Mutating a minibinder against a cyclophilin-like domain

The target is a cyclophilin-like domain-containing protein from Micrococcales.

Target sequence: MLNRRHVLPALVAVLALTGCATAERAVTSGSTPTAAPPSPSSTVPSLSDLANGDVVPDTDGTPLTLTVGDRVVTARLNDTPAARALAEQLPLTLAFDDLNAVEKTAPLASPPSMAGMPSGDDPEVGDIGLWAPSGDLVLYYGDVGYWDGIARLGTFDDVEAIASLTGPFTGTLALG

Starting binder sequence: MSELERMFEEAERLIEEIGYEFLTPEEQRLYQEVKANRGNIDARKIRMLQVAVHQAKKRKAAQ

This is the structural model for those sequences.
Amino acid sequence: MLNRRHVLPALVAVLALTGCATAERAVTSGSTPTAAPPSPSSTVPSLSDLANGDVVPDTDGTPLTLTVGDRVVTARLNDTPAARALAEQLPLTLAFDDLNAVEKTAPLASPPSMAGMPSGDDPEVGDIGLWAPSGDLVLYYGDVGYWDGIARLGTFDDVEAIASLTGPFTGTLALG
Amino acid sequence: MSELERMFEEAERLIEEIGYEFLTPEEQRLYQEVKANRGNIDARKIRMLQVAVHQAKKRKAAQ
Repeated sequence: MLNRRHVLPALVAVLALTGCATAERAVTSGSTPTAAPPSPSSTVPSLSDLANGDVVPDTDGTPLTLTVGDRVVTARLNDTPAARALAEQLPLTLAFDDLNAVEKTAPLASPPSMAGMPSGDDPEVGDIGLWAPSGDLVLYYGDVGYWDGIARLGTFDDVEAIASLTGPFTGTLALG
Repeated sequence: MSELERMFEEAERLIEEIGYEFLTPEEQRLYQEVKANRGNIDARKIRMLQVAVHQAKKRKAAQ
């Protein structure tokens, strides 16, 4: 059977919640306050994009550059505890090697802890990660599946530039 | 049981479910090396084995 089906789930639903809009400027209801503490996550001014805008693509974050020889690859960290701990150590010069033609790995001298991170993750191509059991920084350029011990720290651009490097290489990762 | 040993046992279980023949010869050698050293498992070799298991699953699904 050719079908088939093994592919289907294609869809991802990205939800963007946009609060409302421009409400009218109506008045402020008299006594400013409050709108309602009742709801916990009260979104007060729900309006607009503001309240919602939290559905941001994961590419927002602290800017980085990874320099390899003459090439500079732009990247960014996400806002997780492990990513913040990595940022405090930058710049770092890292010795990368290839693993299984799906990722480039470099040992960290002081790897971030997993405190505050999920126990594992399923990184995507273009993610920057941590392999916690050995303390390696990872640049994913192939599909590796979900595994405990992986933390996602950010993303990098120009995946092909990294994927095409052969052999070990040194890269300098820095803020900015 | 250590975390790395538990990770190895899960990989071993998956290889048995997928089928050893879906590992490449190099991946089979890695699996046997880790299996022979399960009293002293290297974290990087577990990572390599995990990637090998994922690739074997994809090869099986593609046939």

Every structure here is computed, so each effect on binding is a prediction rather than a measurement.

1. In the starting binder, I46 grazes target W131, while H54 hydrogen-bonds to target D143 and lies against D143, V144 and G145. How do I46L and H54N alter the way the binder recognises the target? Predicted recognition improves. L46 makes no lasting contact, but N54 hydrogen-bonds to both the side chain and backbone of D143, which may explain the gain, though neither mutation is tested alone. This variant becomes the parent, the design that receives further mutations until a better one replaces it.

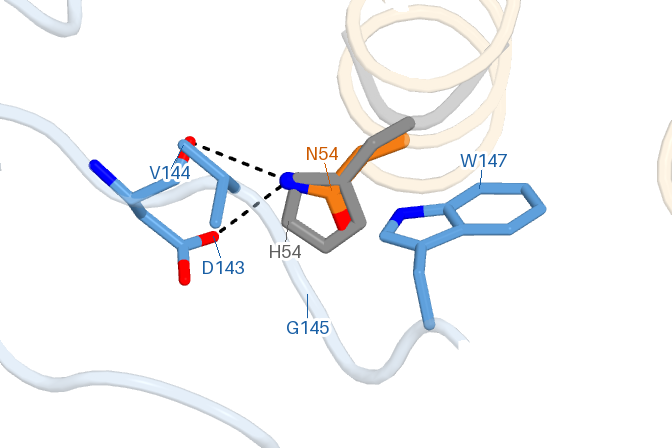
H54N beside target D143, V144, G145 and W147, with the old side chain gray, the new one orange and target residues blue. Each close-up shows one of several predicted models, with close polar atoms joined by dashes; the text follows the consensus of the predictions, so the two can differ.

2. Binder A11 rests against target W147. Is binding better after A11E, or not? It is predicted to be far worse. The model finds no reliable placement for the binder, perhaps because a longer, charged side chain fits poorly where a methyl group meets the tryptophan ring.

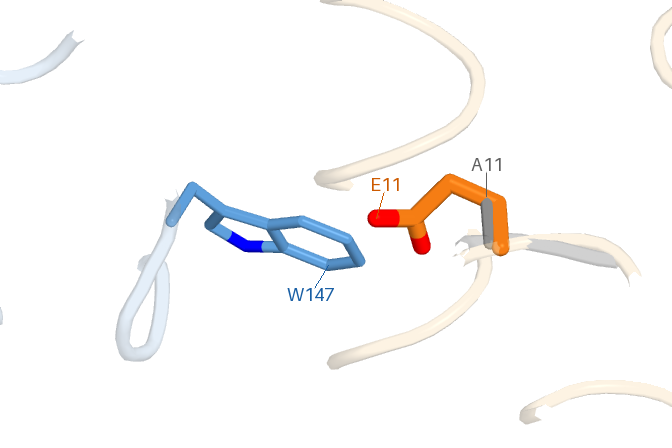
A11E, overlaid on the parent's pose, beside target W147.

3. Binder A43 touches target P133 and S134, while R47 lies against target L99 and W131 and forms a salt bridge with E103. What would you expect from A43F with R47W? Expect much weaker binding. No convincing complex emerges. Losing the salt bridge and crowding in two aromatic rings are both plausible causes.

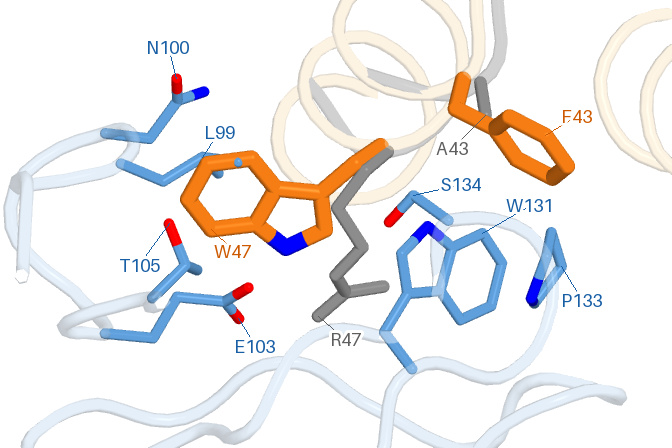
R47W and A43F, overlaid on the parent's pose, near target L99, E103, W131, P133 and S134.

4. Binder V51 contacts target L99, N100 and V102, and V53 contacts target W147. Is the variant with V51G and V53I worse at binding than the parent? No, they are predicted to be comparable, and the parent stays. I53 still meets W147, while G51 only brushes N100. The V51 contacts seem dispensable, unless the larger I53 compensates.

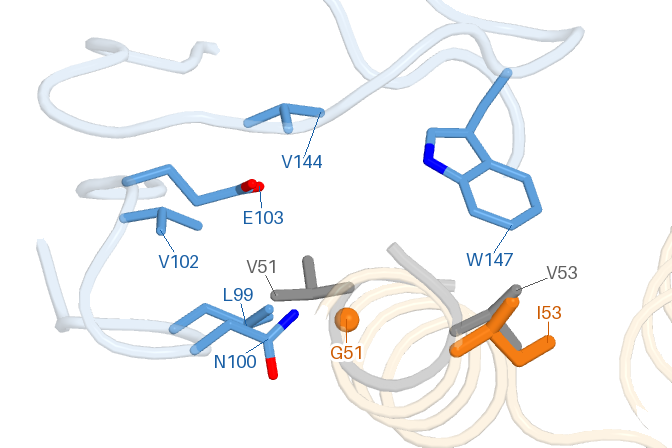
V51G and V53I near target L99, N100, V102 and W147.

5. Binder L14 leans on target W147, and Q50 on both W131 and W147. How do L14V and Q50N alter recognition? Modelled recognition worsens. V14 has no steady partner, and N50 keeps only W147. Both side chains are shorter, so reduced reach toward the tryptophans is a likely cause.

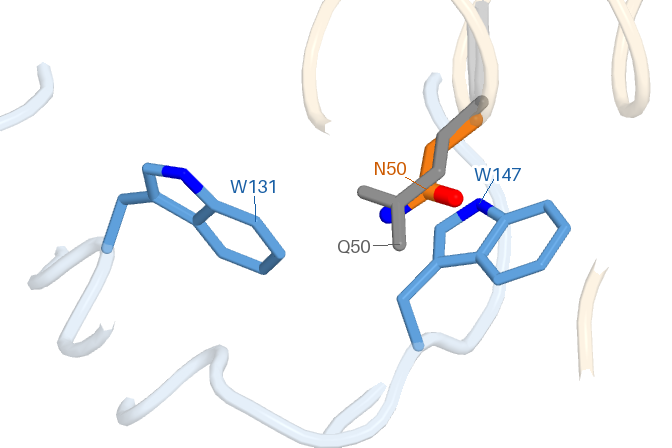
Q50N beside target W131 and W147.

6. Binder A11 touches target W147, R47 meets target L99, W131 and E103, and A52 skims target N100. Is binding better after A11F, R47N and A52E, or not? The prediction is far worse, with no dependable bound arrangement. Phenylalanine may crowd W147, and neutral asparagine cannot form the salt bridge to E103, but the effects cannot be separated.

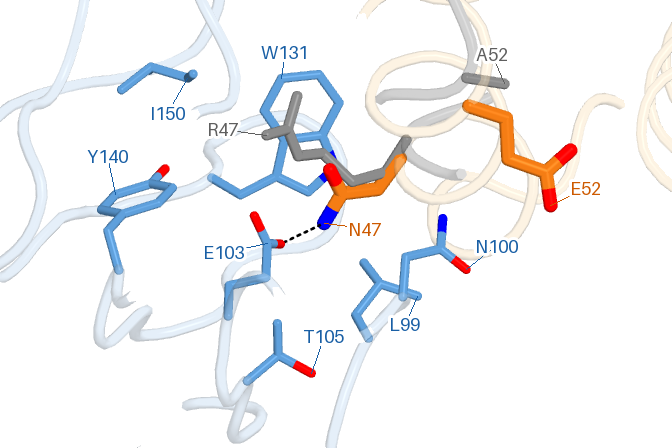
R47N and A52E near target L99, N100, E103 and W131.

7. Binder L4 and M7 both touch target P133, and M7 also reaches target D148. What would you expect from L4M with M7G? Expect much weaker binding. M4 keeps the proline contact, while G7 holds none. Glycine may also loosen the first helix, although a cost from L4M cannot be excluded.

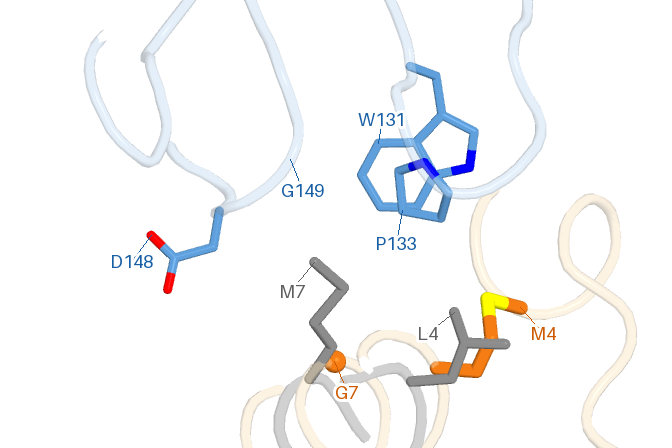
M7G and L4M near target W131, P133 and D148.

8. Binder M48 touches target L99 and makes a backbone hydrogen bond to N100. V51 meets target L99, N100 and V102, and K58 forms a salt bridge with target D143. Is the variant with M48L, V51M and K58Y worse than the parent? Yes, its predicted binding is far worse. L48 keeps only L99, M51 additionally reaches target E103, and Y58 hydrogen-bonds to D143. The lost charge pair or the extra bulk at 51 could be responsible.

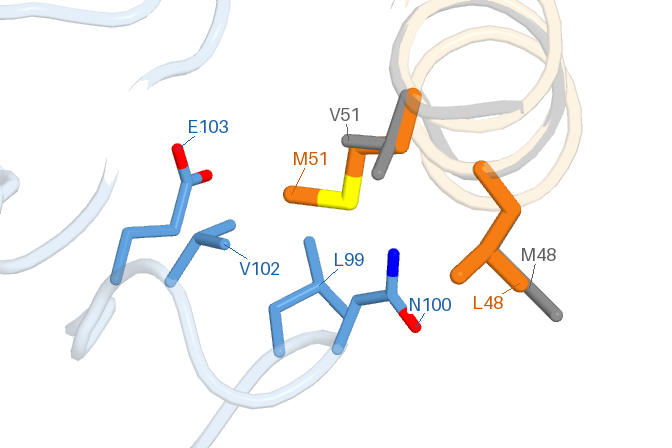
V51M and M48L, with the parent overlaid on the variant's pose, near target L99, N100, V102 and E103.

9. Binder M7 contacts target P133 and D148, M48 contacts target L99 and N100, and Q50 spans target W131 and W147. How do M7H, M48W and Q50V alter recognition? It worsens sharply in the prediction. H7 adds a hydrogen bond to W147, W48 engages N100 but leaves L99, and V50 touches both tryptophans. Binder N54, however, loses its hydrogen bonds to target D143, which may outweigh the gains.

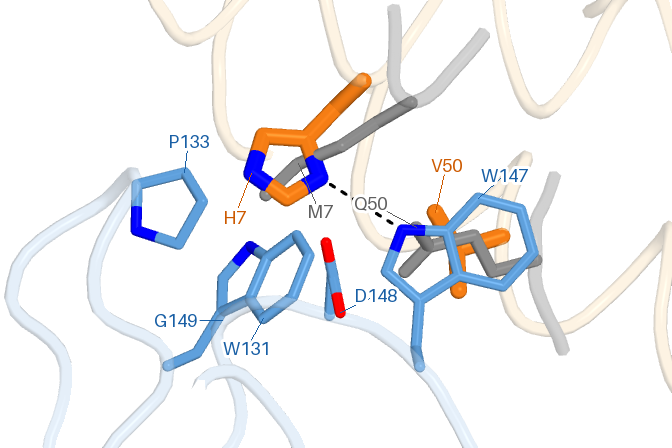
M7H and Q50V near target W131, P133, W147 and D148.

10. Binder Q50 lies against target W131 and W147, and N54 bonds to the side chain and backbone of target D143. Is binding better after Q50M and N54Q, or not? Computed binding is far worse. M50 retains both tryptophans, but Q54 misses the backbone bond. Asparagine's shorter reach may suit this loop, and losing the polar amide at 50 may also matter.

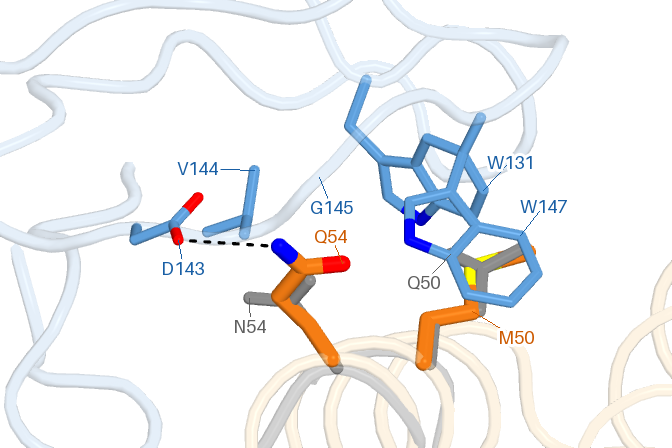
N54Q and Q50M near target W131, D143, V144, G145 and W147.

11. Binder M7 touches target P133 and D148, E10 has no stable partner, and M48 meets target L99 and N100. What would you expect from M7S, E10Q and M48K? Expect stronger binding, and all three pass into the new parent. S7 grazes target W131 and P133, and K48 keeps L99. Q10 settles against target W147 and D148, hydrogen-bonding to the latter's backbone. Removing a negative charge near that aspartate plausibly helps, though the credit belongs to the set.

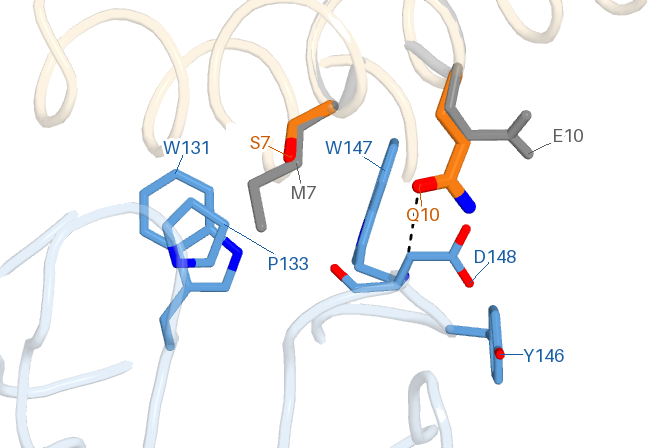
M7S and E10Q, with the earlier binder overlaid on the variant's pose, near target W131, P133, W147 and D148.

12. Binder K48 lies along target L99. Is the K48Y variant worse at binding than the parent? Yes, far worse in the model. Y48 still touches L99, but the binder's first helix loses contacts with target W131, P133 and D148. A rigid ring may shift the binder, or lysine's charge may suit the nearby acidic residues.

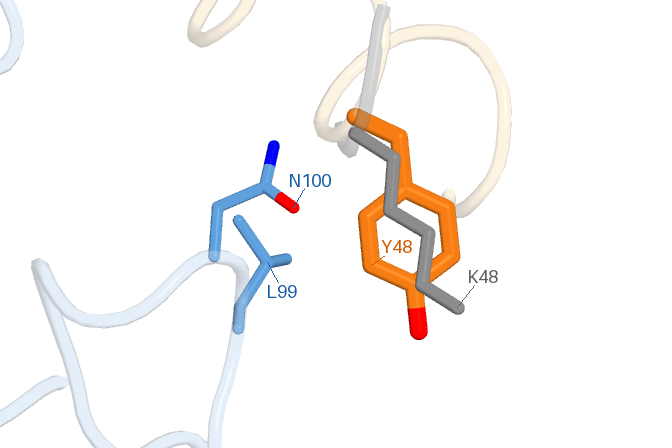
K48Y beside target L99 and N100.

13. Binder A11 and Q50 both touch target W147, and Q50 also meets W131. How do A11M and Q50V alter recognition? Predicted recognition worsens greatly, and no trustworthy complex forms. Crowding at 11 would fit the earlier results there, but Q50V also appears in the unfavorable variant 9.

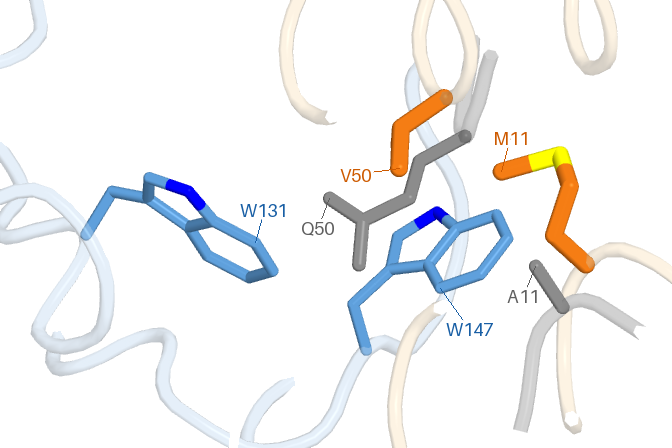
Q50V and A11M beside target W131 and W147.

14. Binder L4 contacts target W131 and P133, while N54 bonds to target D143 and touches V144. Is binding better after L4E and N54R, or not? It is predicted to be far worse, with the binder's position unresolved. Glutamate probably suits the nonpolar patch poorly, and arginine may be too long to reproduce asparagine's bonds.

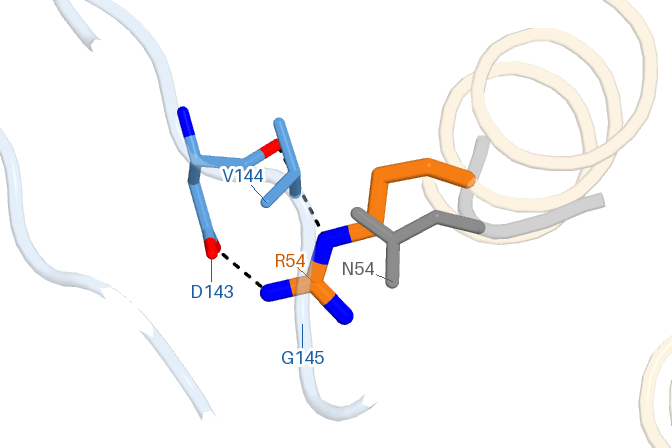
N54R beside target D143, V144 and G145.

15. Q63, at the binder's tip, has no persistent contact with the target. What would you expect from Q63L? Expect roughly unchanged binding, so the parent stays. L63 finds no partner either, which probably explains the indifference.

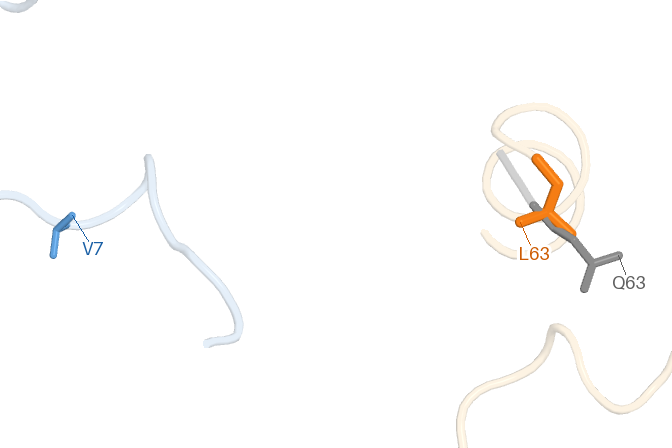
Q63L shown with target V7.

16. Binder A61, late in the third helix, also lacks a steady target contact. Is the A61K variant worse at binding than the parent? No, the predictions are comparable, and the mutation is not kept. K61 forms no lasting contact, suggesting that this position lies outside the interface.

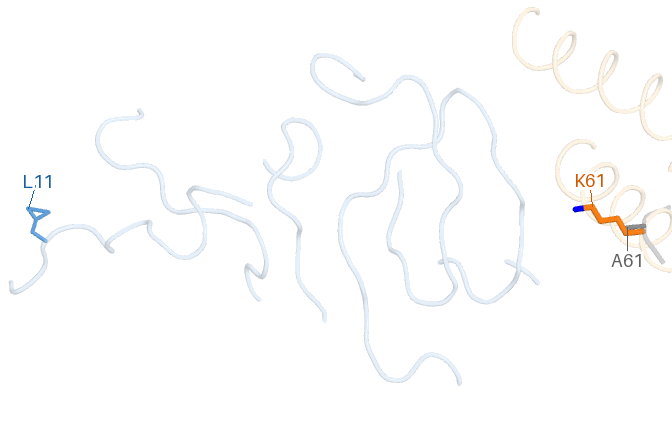
A61K shown with target L11.

17. Binder S7 brushes target W131 and P133, Q10 engages target W147 and D148, and L46 now touches W131. How do the reversions S7M, Q10E and L46I alter recognition? Modelled recognition worsens greatly. M7 meets W131, P133 and D148, and I46 keeps W131, but E10 disengages and binder A11 loses W147. This supports a role for Q10 without isolating it.

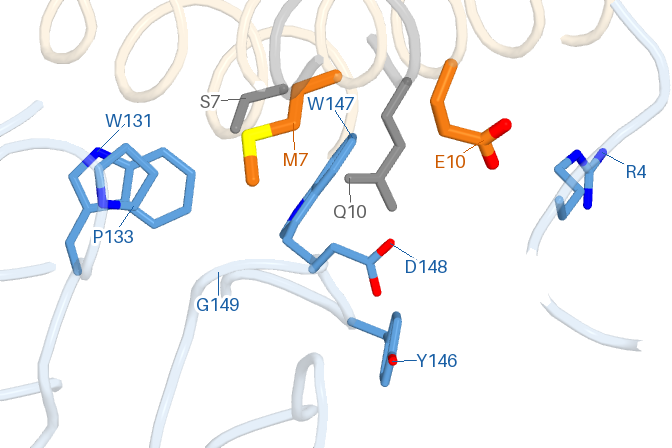
S7M and Q10E near target W131, P133, W147 and D148.

18. Binder A43 only skims target W131 and S134. Is binding better after A43D, or not? Better, the model predicts, and this variant becomes the parent. D43 hydrogen-bonds to both residues, while binder R47 gains a hydrogen bond to target T105 and a salt bridge with target D136. These gains apparently outweigh placing D43 near the like charge of D136.

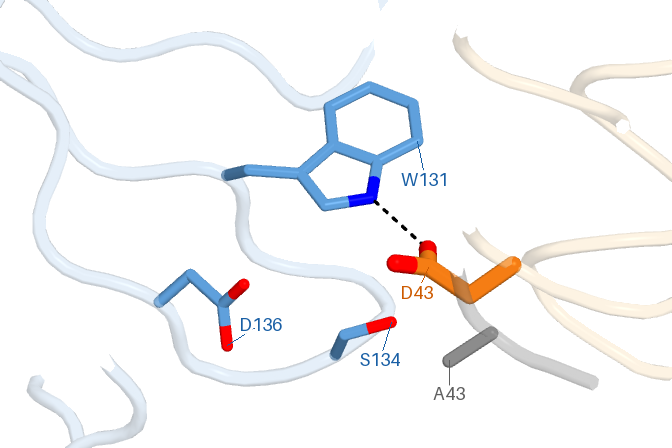
A43D beside target W131, S134 and D136.

19. Binder Q10 contacts target W147 and D148, A11 touches W147, and K48 now rests on target N100. What would you expect from Q10N, A11Q and K48W? Expect much weaker binding. No credible bound structure emerges to explain it, but shorter reach at 10, crowding at 11 and a ring at 48 could each contribute.

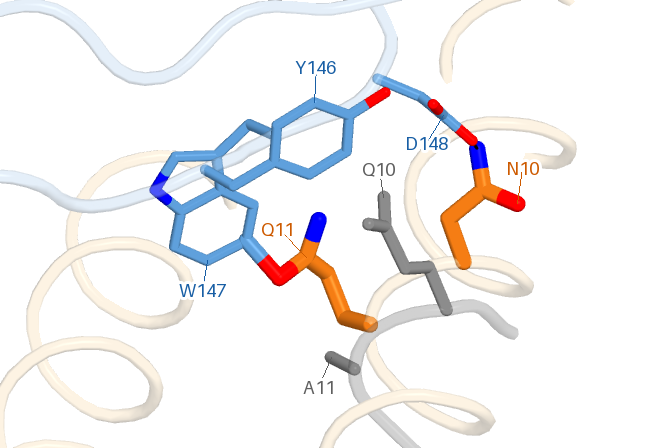
Q10N and A11Q beside target Y146, W147 and D148.

The best design is variant 18, which carries M7S, E10Q, A43D, I46L, M48K and H54N. Its interface is modelled with confidence, and it is predicted to bind far better than the starting binder.

Final binder sequence: MSELERSFEQAERLIEEIGYEFLTPEEQRLYQEVKANRGNIDDRKLRKLQVAVNQAKKRKAAQ

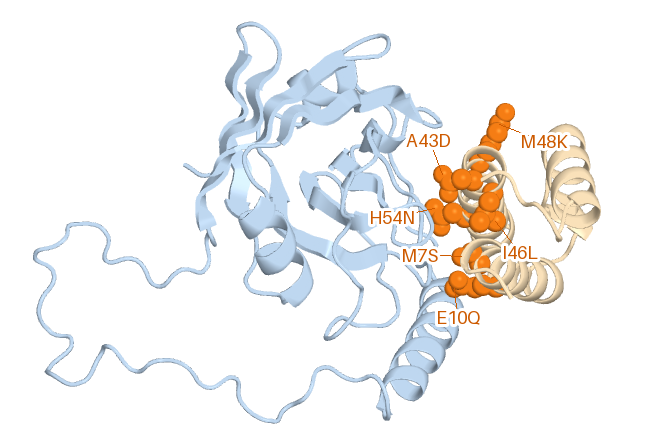
The whole final complex, with the target pale blue, the binder pale orange and side chains that differ from the start as orange spheres.

The predictions favor a binder that surrounds target W147 with a small A11, nonpolar L14 and V53, and neutral glutamines at 10 and 50, while a nonpolar L4 covers target P133. They also favor well-matched polar groups along the third helix: D43 to hydrogen-bond with target W131 and S134, R47 to pair with target E103 and D136, a flexible K48 near target L99 and N100, and a short amide at 54 plus a positive K58 for target D143.

They disfavor larger residues at binder position 11, aromatic rings at 48, glycine at 7, negative charge at 4 or 10, longer replacements for N54, and replacing R47 or Q50. Most of these warnings come from combined mutations, with only A11E and K48Y tested alone. The changes tried at binder positions 61 and 63 make little predicted difference.